Side-chain swaps in an antibody against a ribosomal subunit interface protein

A sheet that exposes acidic and basic side chains next to each other poses an awkward problem: a charge placed to pair with one residue may repel its neighbour, and covering either strips away water. The ribosomal subunit interface protein from the Parcubacteria group presented such a surface to an antibody Fv. All structures and binding outcomes described here were computed, and none was measured in the laboratory.

Target sequence: MYYMQLTIKSTNMELLPDIKVYIEQKFGNLEKFLKRFSGKPIELQVEVGKPSQHHHKGEIFYAEANLILPGKEFRAVNNNYDLRVAIDRVREELARQIVKYKEVRIENRK

Starting Fv: VH: QVQLVQSGAEVKKPGASVKVSCKAFGYTFTKYRIHWVRQAPGQGLEWVGWIYIYLGATRYAQKFQGRVTMTRDTSISTAYMELSRLRSDDTAVYYCARSLKAVSHSSIGYWGQGTMVTVSS VL: DIQMTQSPSSVSASVGDRVTIACQASQSIIVRLNWYQQRPGKAPQLLIYKASNLQSGVPSRFSGSGSGTDFTLTINSLQPEDFATYYCQQGLSYPFTFGGGTKLEIK

Structure prediction before any mutation:
């Protein structure tokens, strides 16, 4: 069918296995929203991080995701004291952009 | 070891188009984005857009949308920027630059030497 | 668009001095702020990425700080080769935008 390639990077923090698995699970089913783009390579790039390596407890984490199709890019960035919340919000925003993009394309085909 | 080598200076008349090339060395060309940034004489830096080499996906600053086209040829590790309907205020040095990292593209890590494009009657 | 305001626009300082350059974004860019050095007649070079991370090969006398809207580049113990123009750039929102530059002249 078609295939989404997920790449995960971290900045100023170690990418622990539980966070890697969380990202994989949260983003792993975005492919179902993209079935109409089959036959084209799709890439999802995710970054998580801290502002610097010397940050203390309670500092804000950030997450960024870029979903790249031929000719189109969707991007979301979010921050939160809880890294998993930042990841969730990024995934939610990407899903919203994909749905809106699909609605516009369906409208234009009519 | 990362190196970007750009094509030579160009002189164009208003209304013409220019295509600047950027040949990449020393890294896996397809894994990164190439930004294009311009600098008018005596002025600051202005982001034009980027191309993600593997997929050919692009993002342009809105002011260039409709006049700029970024492409690449992976067989010769070369990125291109074409700017059409040139006017005198397009006179600038045009830089190609690789993103610092493959995933994180908001930072521009490695710059070509620049290509002067002069638009005059 | 996010406007980036640099201050000062120019500074004159002596070798060995400490110089601080400020950059303010018109809205929060979290830590998506980069600093570049451009020597006369040369392409820009990345110094600091994501506010405070020193690029490989850049001397430790350079440092960056800040988050949100207010950012600072500091050069400790200026050297003759630091005579250049410095630019900040935000990478959060398209179009990516640069500050107007700070020209550092050595007395």
């Amino acid at each position: 069918m078609y295939y989404m390639q997920l790449t995960i990077k971290s900045t100023n923090m170690e990418l622990l296995p539980d966070i890697k698995v969380y990202i994989e699970q949260k983003f792993g089913n975005l492919e179902k929203f993209l079935k109409r783009f089959s036959g084209k390579p799709i890439e999802l790039q995710v970054e998580v991080g801290k502002p610097s390596q010397h940050h203390h407890k309670g500092e804000i984490f950030y997450a960024e995701a870029n979903l790249i199709l031929p000719g189109k890019e969707f991007r979301a960035v979010n921050n939160n004291y809880d890294l998993r919340v930042a990841i969730d919000r990024v995934r939610e925003e990407l899903a919203r952009q994909i749905v809106k993009y699909k609605e516009v394309r369906i409208e234009n085909r009519k | 070891q990362v190196q970007l080598v750009q094509s030579g200076a160009e002189v164009k008349k208003p209304g013409a188009s220019v295509k600047v090339s950027c040949k990449a060395f020393g890294y896996t060309f397809t894994k990164y984005r190439i930004h294009w940034v311009r600098q008018a004489p005596g002025q600051g830096l202005e982001w034009v857009g980027w191309i993600y080499i593997y997929l050919g996906a692009t993002r342009y600053a809105q002011k260039f949308q409709g006049r700029v086209t970024m492409t690449r040829d992976t067989s010769i590790s070369t990125a291109y920027m074409e700017l059409s309907r040139l006017r005198s205020d397009d006179t600038a040095v045009y830089y190609c630059a690789r993103s610092l990292k493959a995933v994180s593209h908001s930072s521009i890590g490695y710059w070509g030497q620049g290509t002067m494009v002069t638009v005059s009657s | 668009d996010i406007q980036m305001t640099q201050s000062p626009s120019s500074v004159s300082a002596s070798v060995g001095d400490r110089v601080t350059i400020a950059c303010q974004a018109s809205q929060s860019i979290i830590v998506r702020l980069n600093w570049y050095q451009q020597r006369p007649g040369k392409a820009p070079q990345l110094l600091i990425y994501k506010a405070s991370n020193l690029q490989s090969g850049v001397p430790s006398r350079f440092s960056g700080s800040g988050s949100g809207t207010d950012f600072t580049l500091t050069i400790n113990s200026l050297q003759p080769e630091d005579f250049a123009t410095y630019y900040c750039q935000q990478g959060l929102s398209y179009p990516f935008t640069f500050g107007g530059g700070t020209k550092l002249e050595i007395k």

Binder residues carry the prefix VH or VL, and unprefixed residues belong to the target. Numbering is sequential along each chain, following no antibody scheme. Each step was compared with the template, meaning the best design up to that point.

The first swap, VL N53L, gave what was likely a poorer binder than the template. In CDR-L2, the asparagine had formed a hydrogen bond with N12 in a target loop. Leucine cannot make that bond, but the variant had no reliable model, so it was unclear whether the lost bond or the leucine itself was responsible.

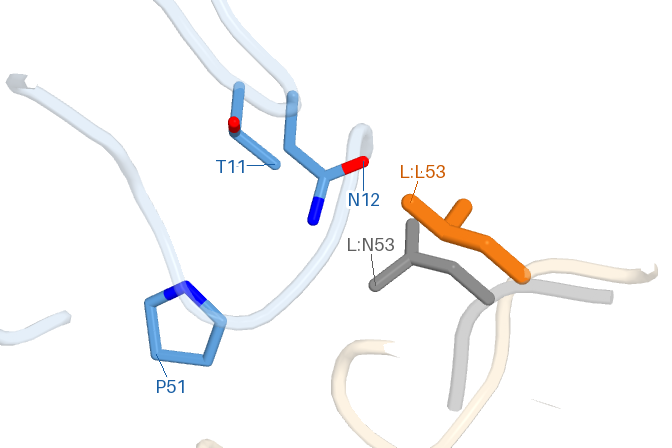
VL N53L near T11, N12 and P51, with the old side chain gray, the new one orange and target residues blue. The close-ups each come from a single predicted structure, whose polar contacts are dashed; a bond that most other predictions lack is treated as absent in the text.

With VH R59S introduced, predicted affinity fell. This CDR-H2 arginine had held E73 through both a salt bridge and a hydrogen bond to its backbone. A short, neutral serine presumably left the glutamate less well compensated, although the new arrangement was uncertain.

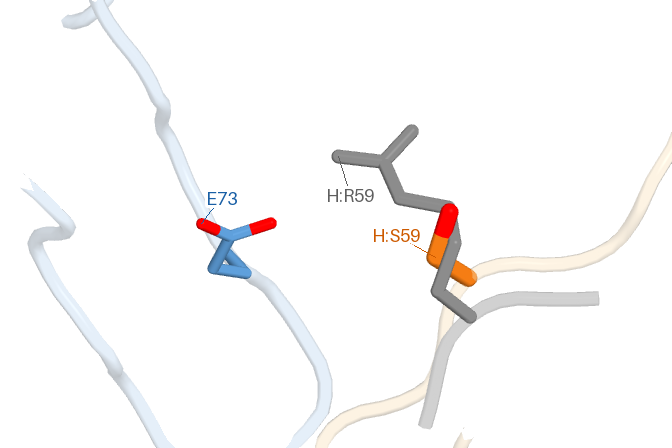
VH R59S beside target E73.

VL Y94E seemed to diminish modelled affinity sharply. The CDR-L3 tyrosine had lain against E73 and R75 and hydrogen-bonded to E73. The variant could not be placed with confidence, but trading a broad ring for a negative charge beside a glutamate was a plausible cause.

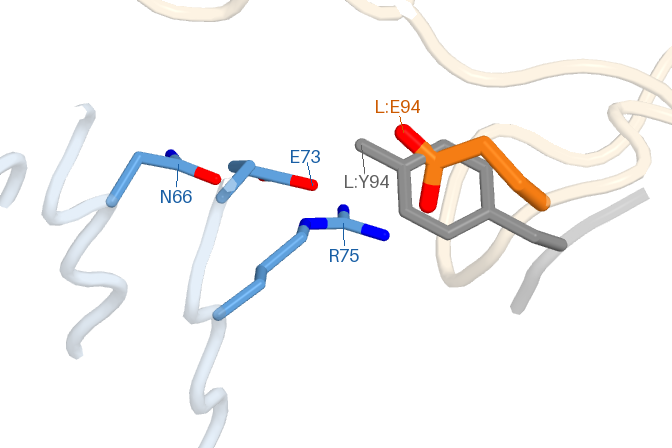
VL Y94E, laid onto the template's pose, with target N66, E73 and R75.

After VH R33S, affinity was expected to decrease. From CDR-H1, the arginine had made a hydrogen bond to Q45 and a salt bridge to E73. Serine was probably too short to reach either, though no dependable structure showed this.

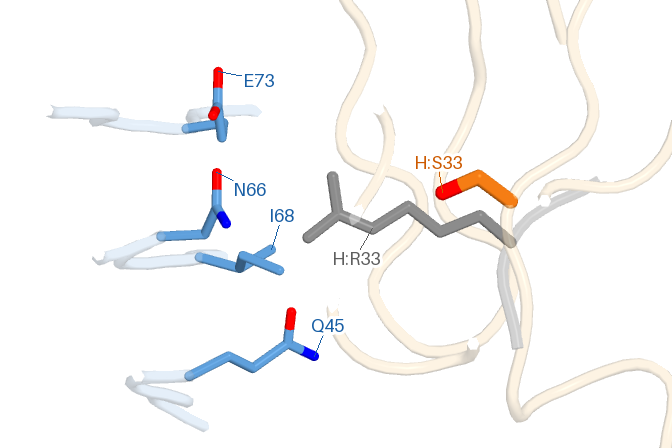
VH R33S with target Q45, N66, I68 and E73.

Engineered into the template, VH L55F loosened predicted binding. The CDR-H2 leucine had rested on a nonpolar patch formed by P41, I68 and L69. Phenylalanine is also hydrophobic, so its larger, flatter shape may have been the difficulty, but the model was too uncertain to tell.

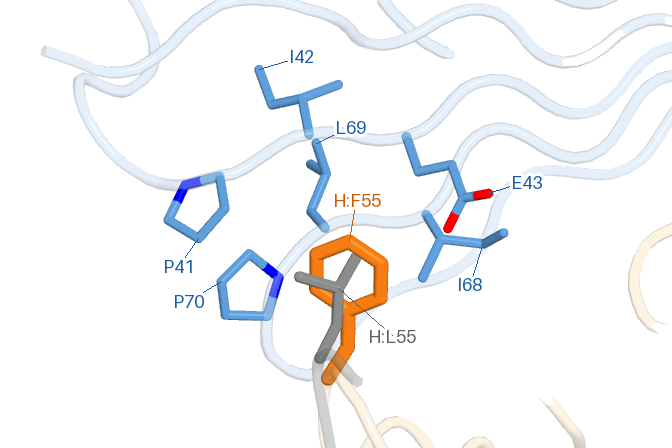
VH L55F with target P41, I42, E43, I68, L69 and P70.

VH W50K gave what was likely a better binder, and it became the template. The CDR-H2 tryptophan had simply leaned on E73, whereas lysine formed a salt bridge with it. Nearby, VH L55 gained a backbone-to-backbone hydrogen bond with G71, and VH A57 settled against G71 and K72. Meanwhile VH R59 lost both its links to E73, and VL Y94 lost its hydrogen bond there. The glutamate had thus exchanged one positive partner for another, suggesting that it benefited from nearby positive charge without needing that particular arginine contact.

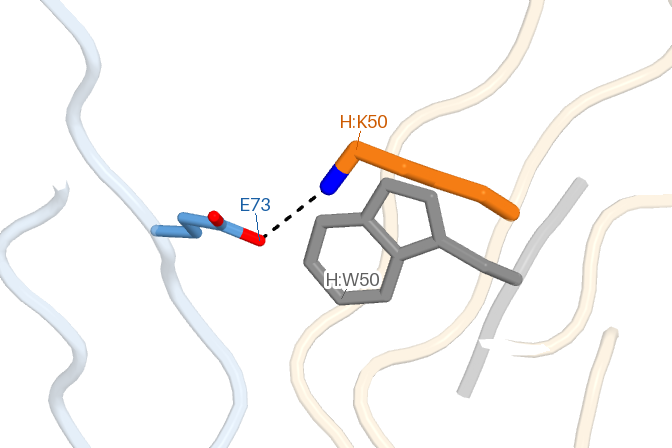
VH W50K beside target E73.

With VH S106N added to this template, computed affinity dropped. The CDR-H3 serine had only grazed R75. Asparagine reached E64 with a hydrogen bond, while VH A57 lost a contact with E73. These small changes did not clearly explain the result, but they showed that a new hydrogen bond need not bring a net gain.

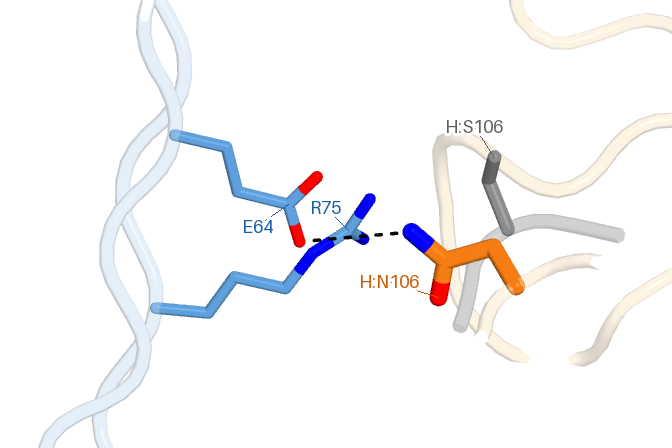
VH S106N with target E64 and R75.

VH R33Y appeared to reduce predicted affinity. Tyrosine kept the hydrogen bond to Q45 but gave up the salt bridge to E73, and VH A57 also slipped off that glutamate. New hydrogen bonds from VH H105 to E64 and from VL Y94 to E73 did not compensate. Together with the earlier serine swap, this pointed to the arginine's charge as its important feature.

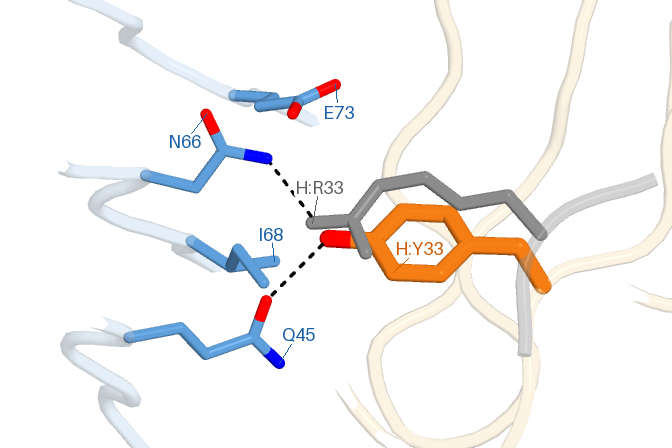
VH R33Y with target Q45, N66, I68 and E73.

Following VL G91R, affinity was expected to decrease steeply. This CDR-L3 glycine had hydrogen-bonded to R75 through its backbone. No trustworthy pose emerged for the variant. A long, positive side chain may have crowded the loop, disturbed a conformation that suits glycine, or repelled R75.

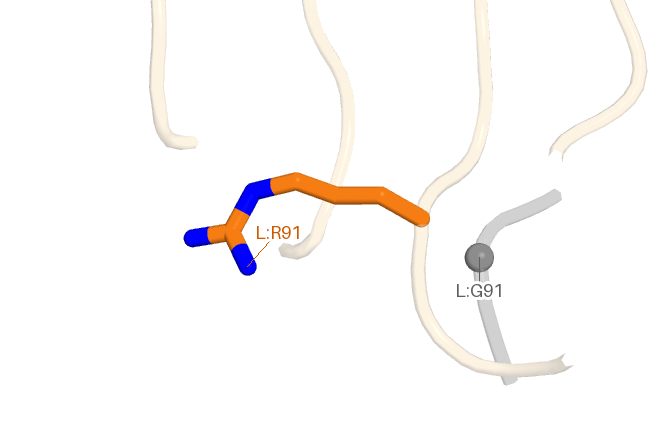
VL G91R, with no target residue close enough to be drawn.

Built into the template, VH H105P tightened predicted binding greatly and was carried forward alongside VH W50K. Proline lay against R75 just as histidine had, so the differences arose around it. VH V103 gained a backbone hydrogen bond to N66, VH S104 moved its hydrogen bond from E47 to E64, and VL I30 met N78, while VH A57 lost contact with E73. Because proline restricts the backbone, it may have held CDR-H3 in a shape that fitted the sheet better.

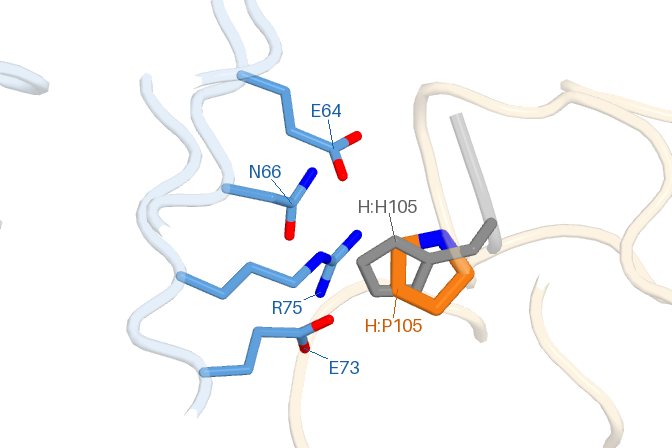
VH H105P with target E64, N66, E73 and R75.

VL R32F produced a probable improvement in binding and joined the template. The CDR-L1 arginine had made salt bridges with E47 and E64 and touched Y62, but it had also sat close to the positive R75. Phenylalanine packed against Y62 and V77, and VL I30 let go of N78. Relief of repulsion and better nonpolar contact apparently outweighed the lost salt bridges.

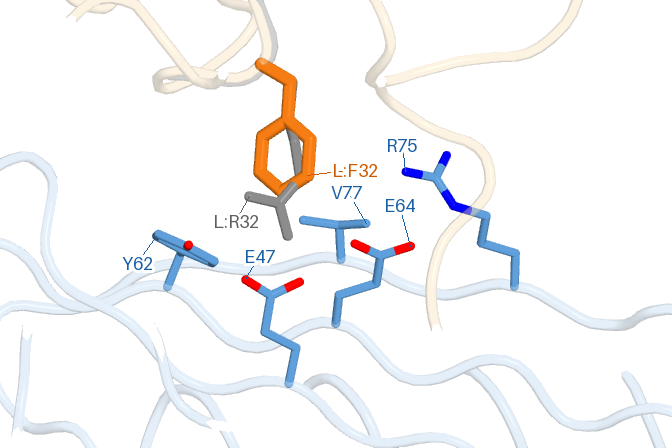
VL R32F with target E47, Y62, E64, R75 and V77.

With VH P105R introduced, modelled affinity fell a long way. Arginine formed a salt bridge with E64 and lay against N66, replacing proline's contact with R75. The hydrogen bonds from VH V103 to N66 and from VL Y94 to E73 disappeared, as did the contact of VH Y54 with E43. The new charge pair seemed a poor exchange for the loop shape that proline supported.

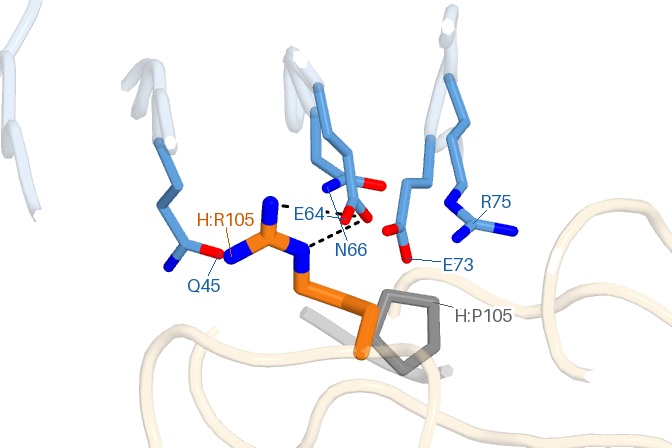
VH P105R with target Q45, E64, N66, E73 and R75.

VH A57V seemed to leave predicted affinity intact. Alanine had touched G71 and K72, and the larger valine reached I68 and E73 as well. However, VH L55 lost its contact with L69 and its backbone bond to G71. Gains and losses within CDR-H2 may have cancelled, and the template kept alanine.

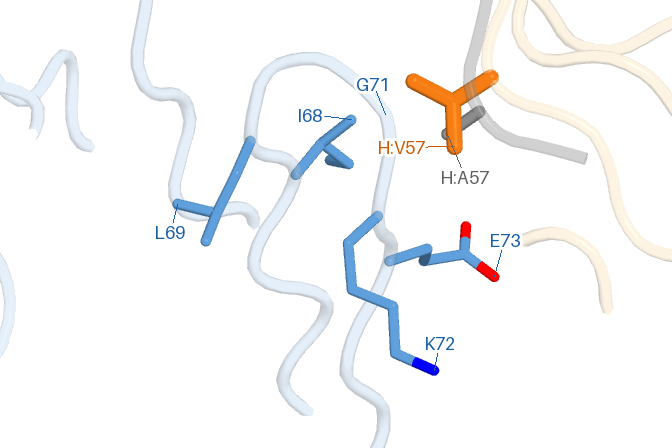
VH A57V with target I68, L69, G71, K72 and E73.

After VL L92G, affinity was expected to stay put. Glycine preserved the backbone hydrogen bond to R75 but lost leucine's packing against V77. Neighbours perhaps made up the difference, since VL I30 now touched V77 and N78, and VL F32 touched E64. The swap was not carried forward.

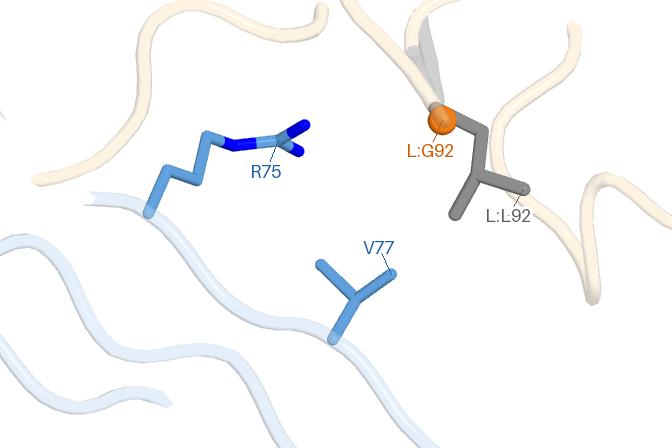
VL L92G with target R75 and V77.

Placed in the template, VH Y52Q preserved computed binding. The CDR-H2 tyrosine had hydrogen-bonded to E43 and Q45 while resting on E43 and I68. Glutamine kept the E43 bond and the I68 contact, the backbone of VH A102 took over bonding to Q45, and VH A57 met E73. The ring therefore looked dispensable, although the template retained it.

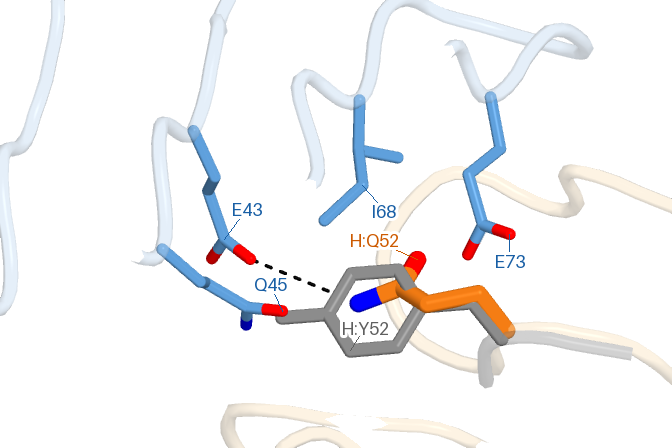
VH Y52Q with target E43, Q45, I68 and E73.

VL N53F was likely on par with the template, which stayed unchanged. The ring lay against T11 and N12 in place of the hydrogen bond to N12, and VL S52 lost its bond to the P51 backbone. Packing could apparently stand in for polar contacts here, perhaps because a flat ring suited this loop better than the branched leucine had.

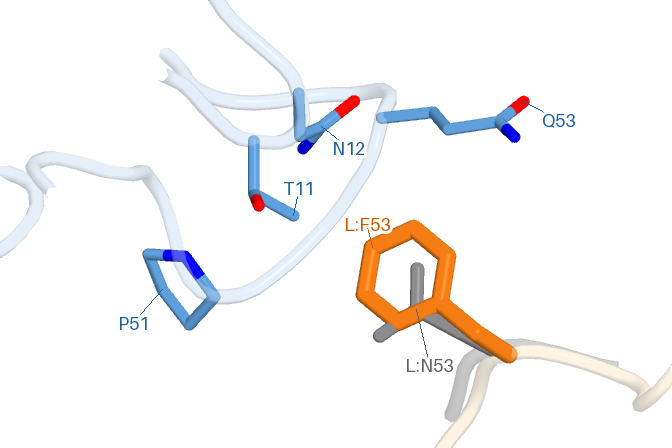
VL N53F with target T11, N12, P51 and Q53.

With VL S52T introduced, predicted affinity held steady. Both side chains offered a hydroxyl from CDR-L2, and both hydrogen-bonded to the P51 backbone. The extra methyl group added no contact, and serine remained in the template.

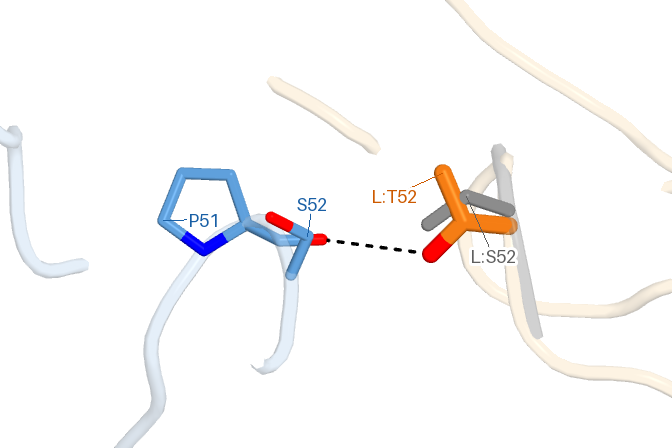
VL S52T with target P51 and S52.

VH P105T seemed to weaken modelled binding. Where proline had rested against R75, threonine hydrogen-bonded to it and added a backbone bond to E64. Histidine, arginine and threonine had now all ranked below proline despite their different chemistry, which supported the inference that backbone shape mattered most at this position.

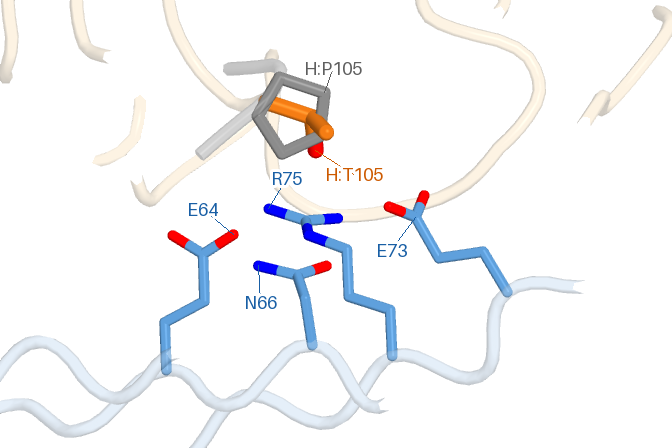
VH P105T with target E64, N66, E73 and R75.

The best design overall combined VH W50K/H105P with VL R32F. It was predicted to bind far better than the starting Fv, and its interface was modelled with confidence.

Final Fv: VH: QVQLVQSGAEVKKPGASVKVSCKAFGYTFTKYRIHWVRQAPGQGLEWVGKIYIYLGATRYAQKFQGRVTMTRDTSISTAYMELSRLRSDDTAVYYCARSLKAVSPSSIGYWGQGTMVTVSS VL: DIQMTQSPSSVSASVGDRVTIACQASQSIIVFLNWYQQRPGKAPQLLIYKASNLQSGVPSRFSGSGSGTDFTLTINSLQPEDFATYYCQQGLSYPFTFGGGTKLEIK

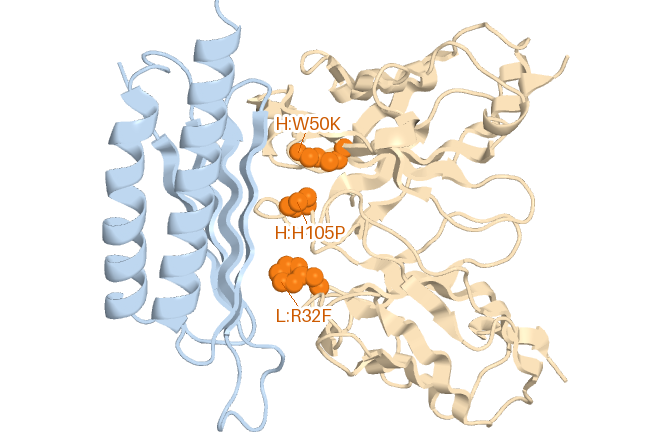
The whole final complex, with the target pale blue, the binder pale orange and side chains that differ from the start as orange spheres.

The predictions favored a binder that treated the target's charges differently. E73 was best met by long, positive side chains, VH R33 and VH K50, with a hydrogen bond from VL Y94. R75 suited neutral surroundings: backbone hydrogen bonds from VL G91 and VL L92, and packing from VL Y94 and VH P105, whose ring probably also shaped CDR-H3. The nonpolar patches favored phenylalanine at VL 32, against Y62 and V77, and leucine at VH 55, against P41, I68 and L69.

There was some freedom at VH 52, VH 57, VL 52 and VL 92, while VL 53 accepted phenylalanine but not leucine. The predictions argued against removing positive charge near E73 without a replacement, putting an acid at VL 94, enlarging VL G91, VH L55 or VH S106, and giving up VH P105 for the sake of an extra polar contact.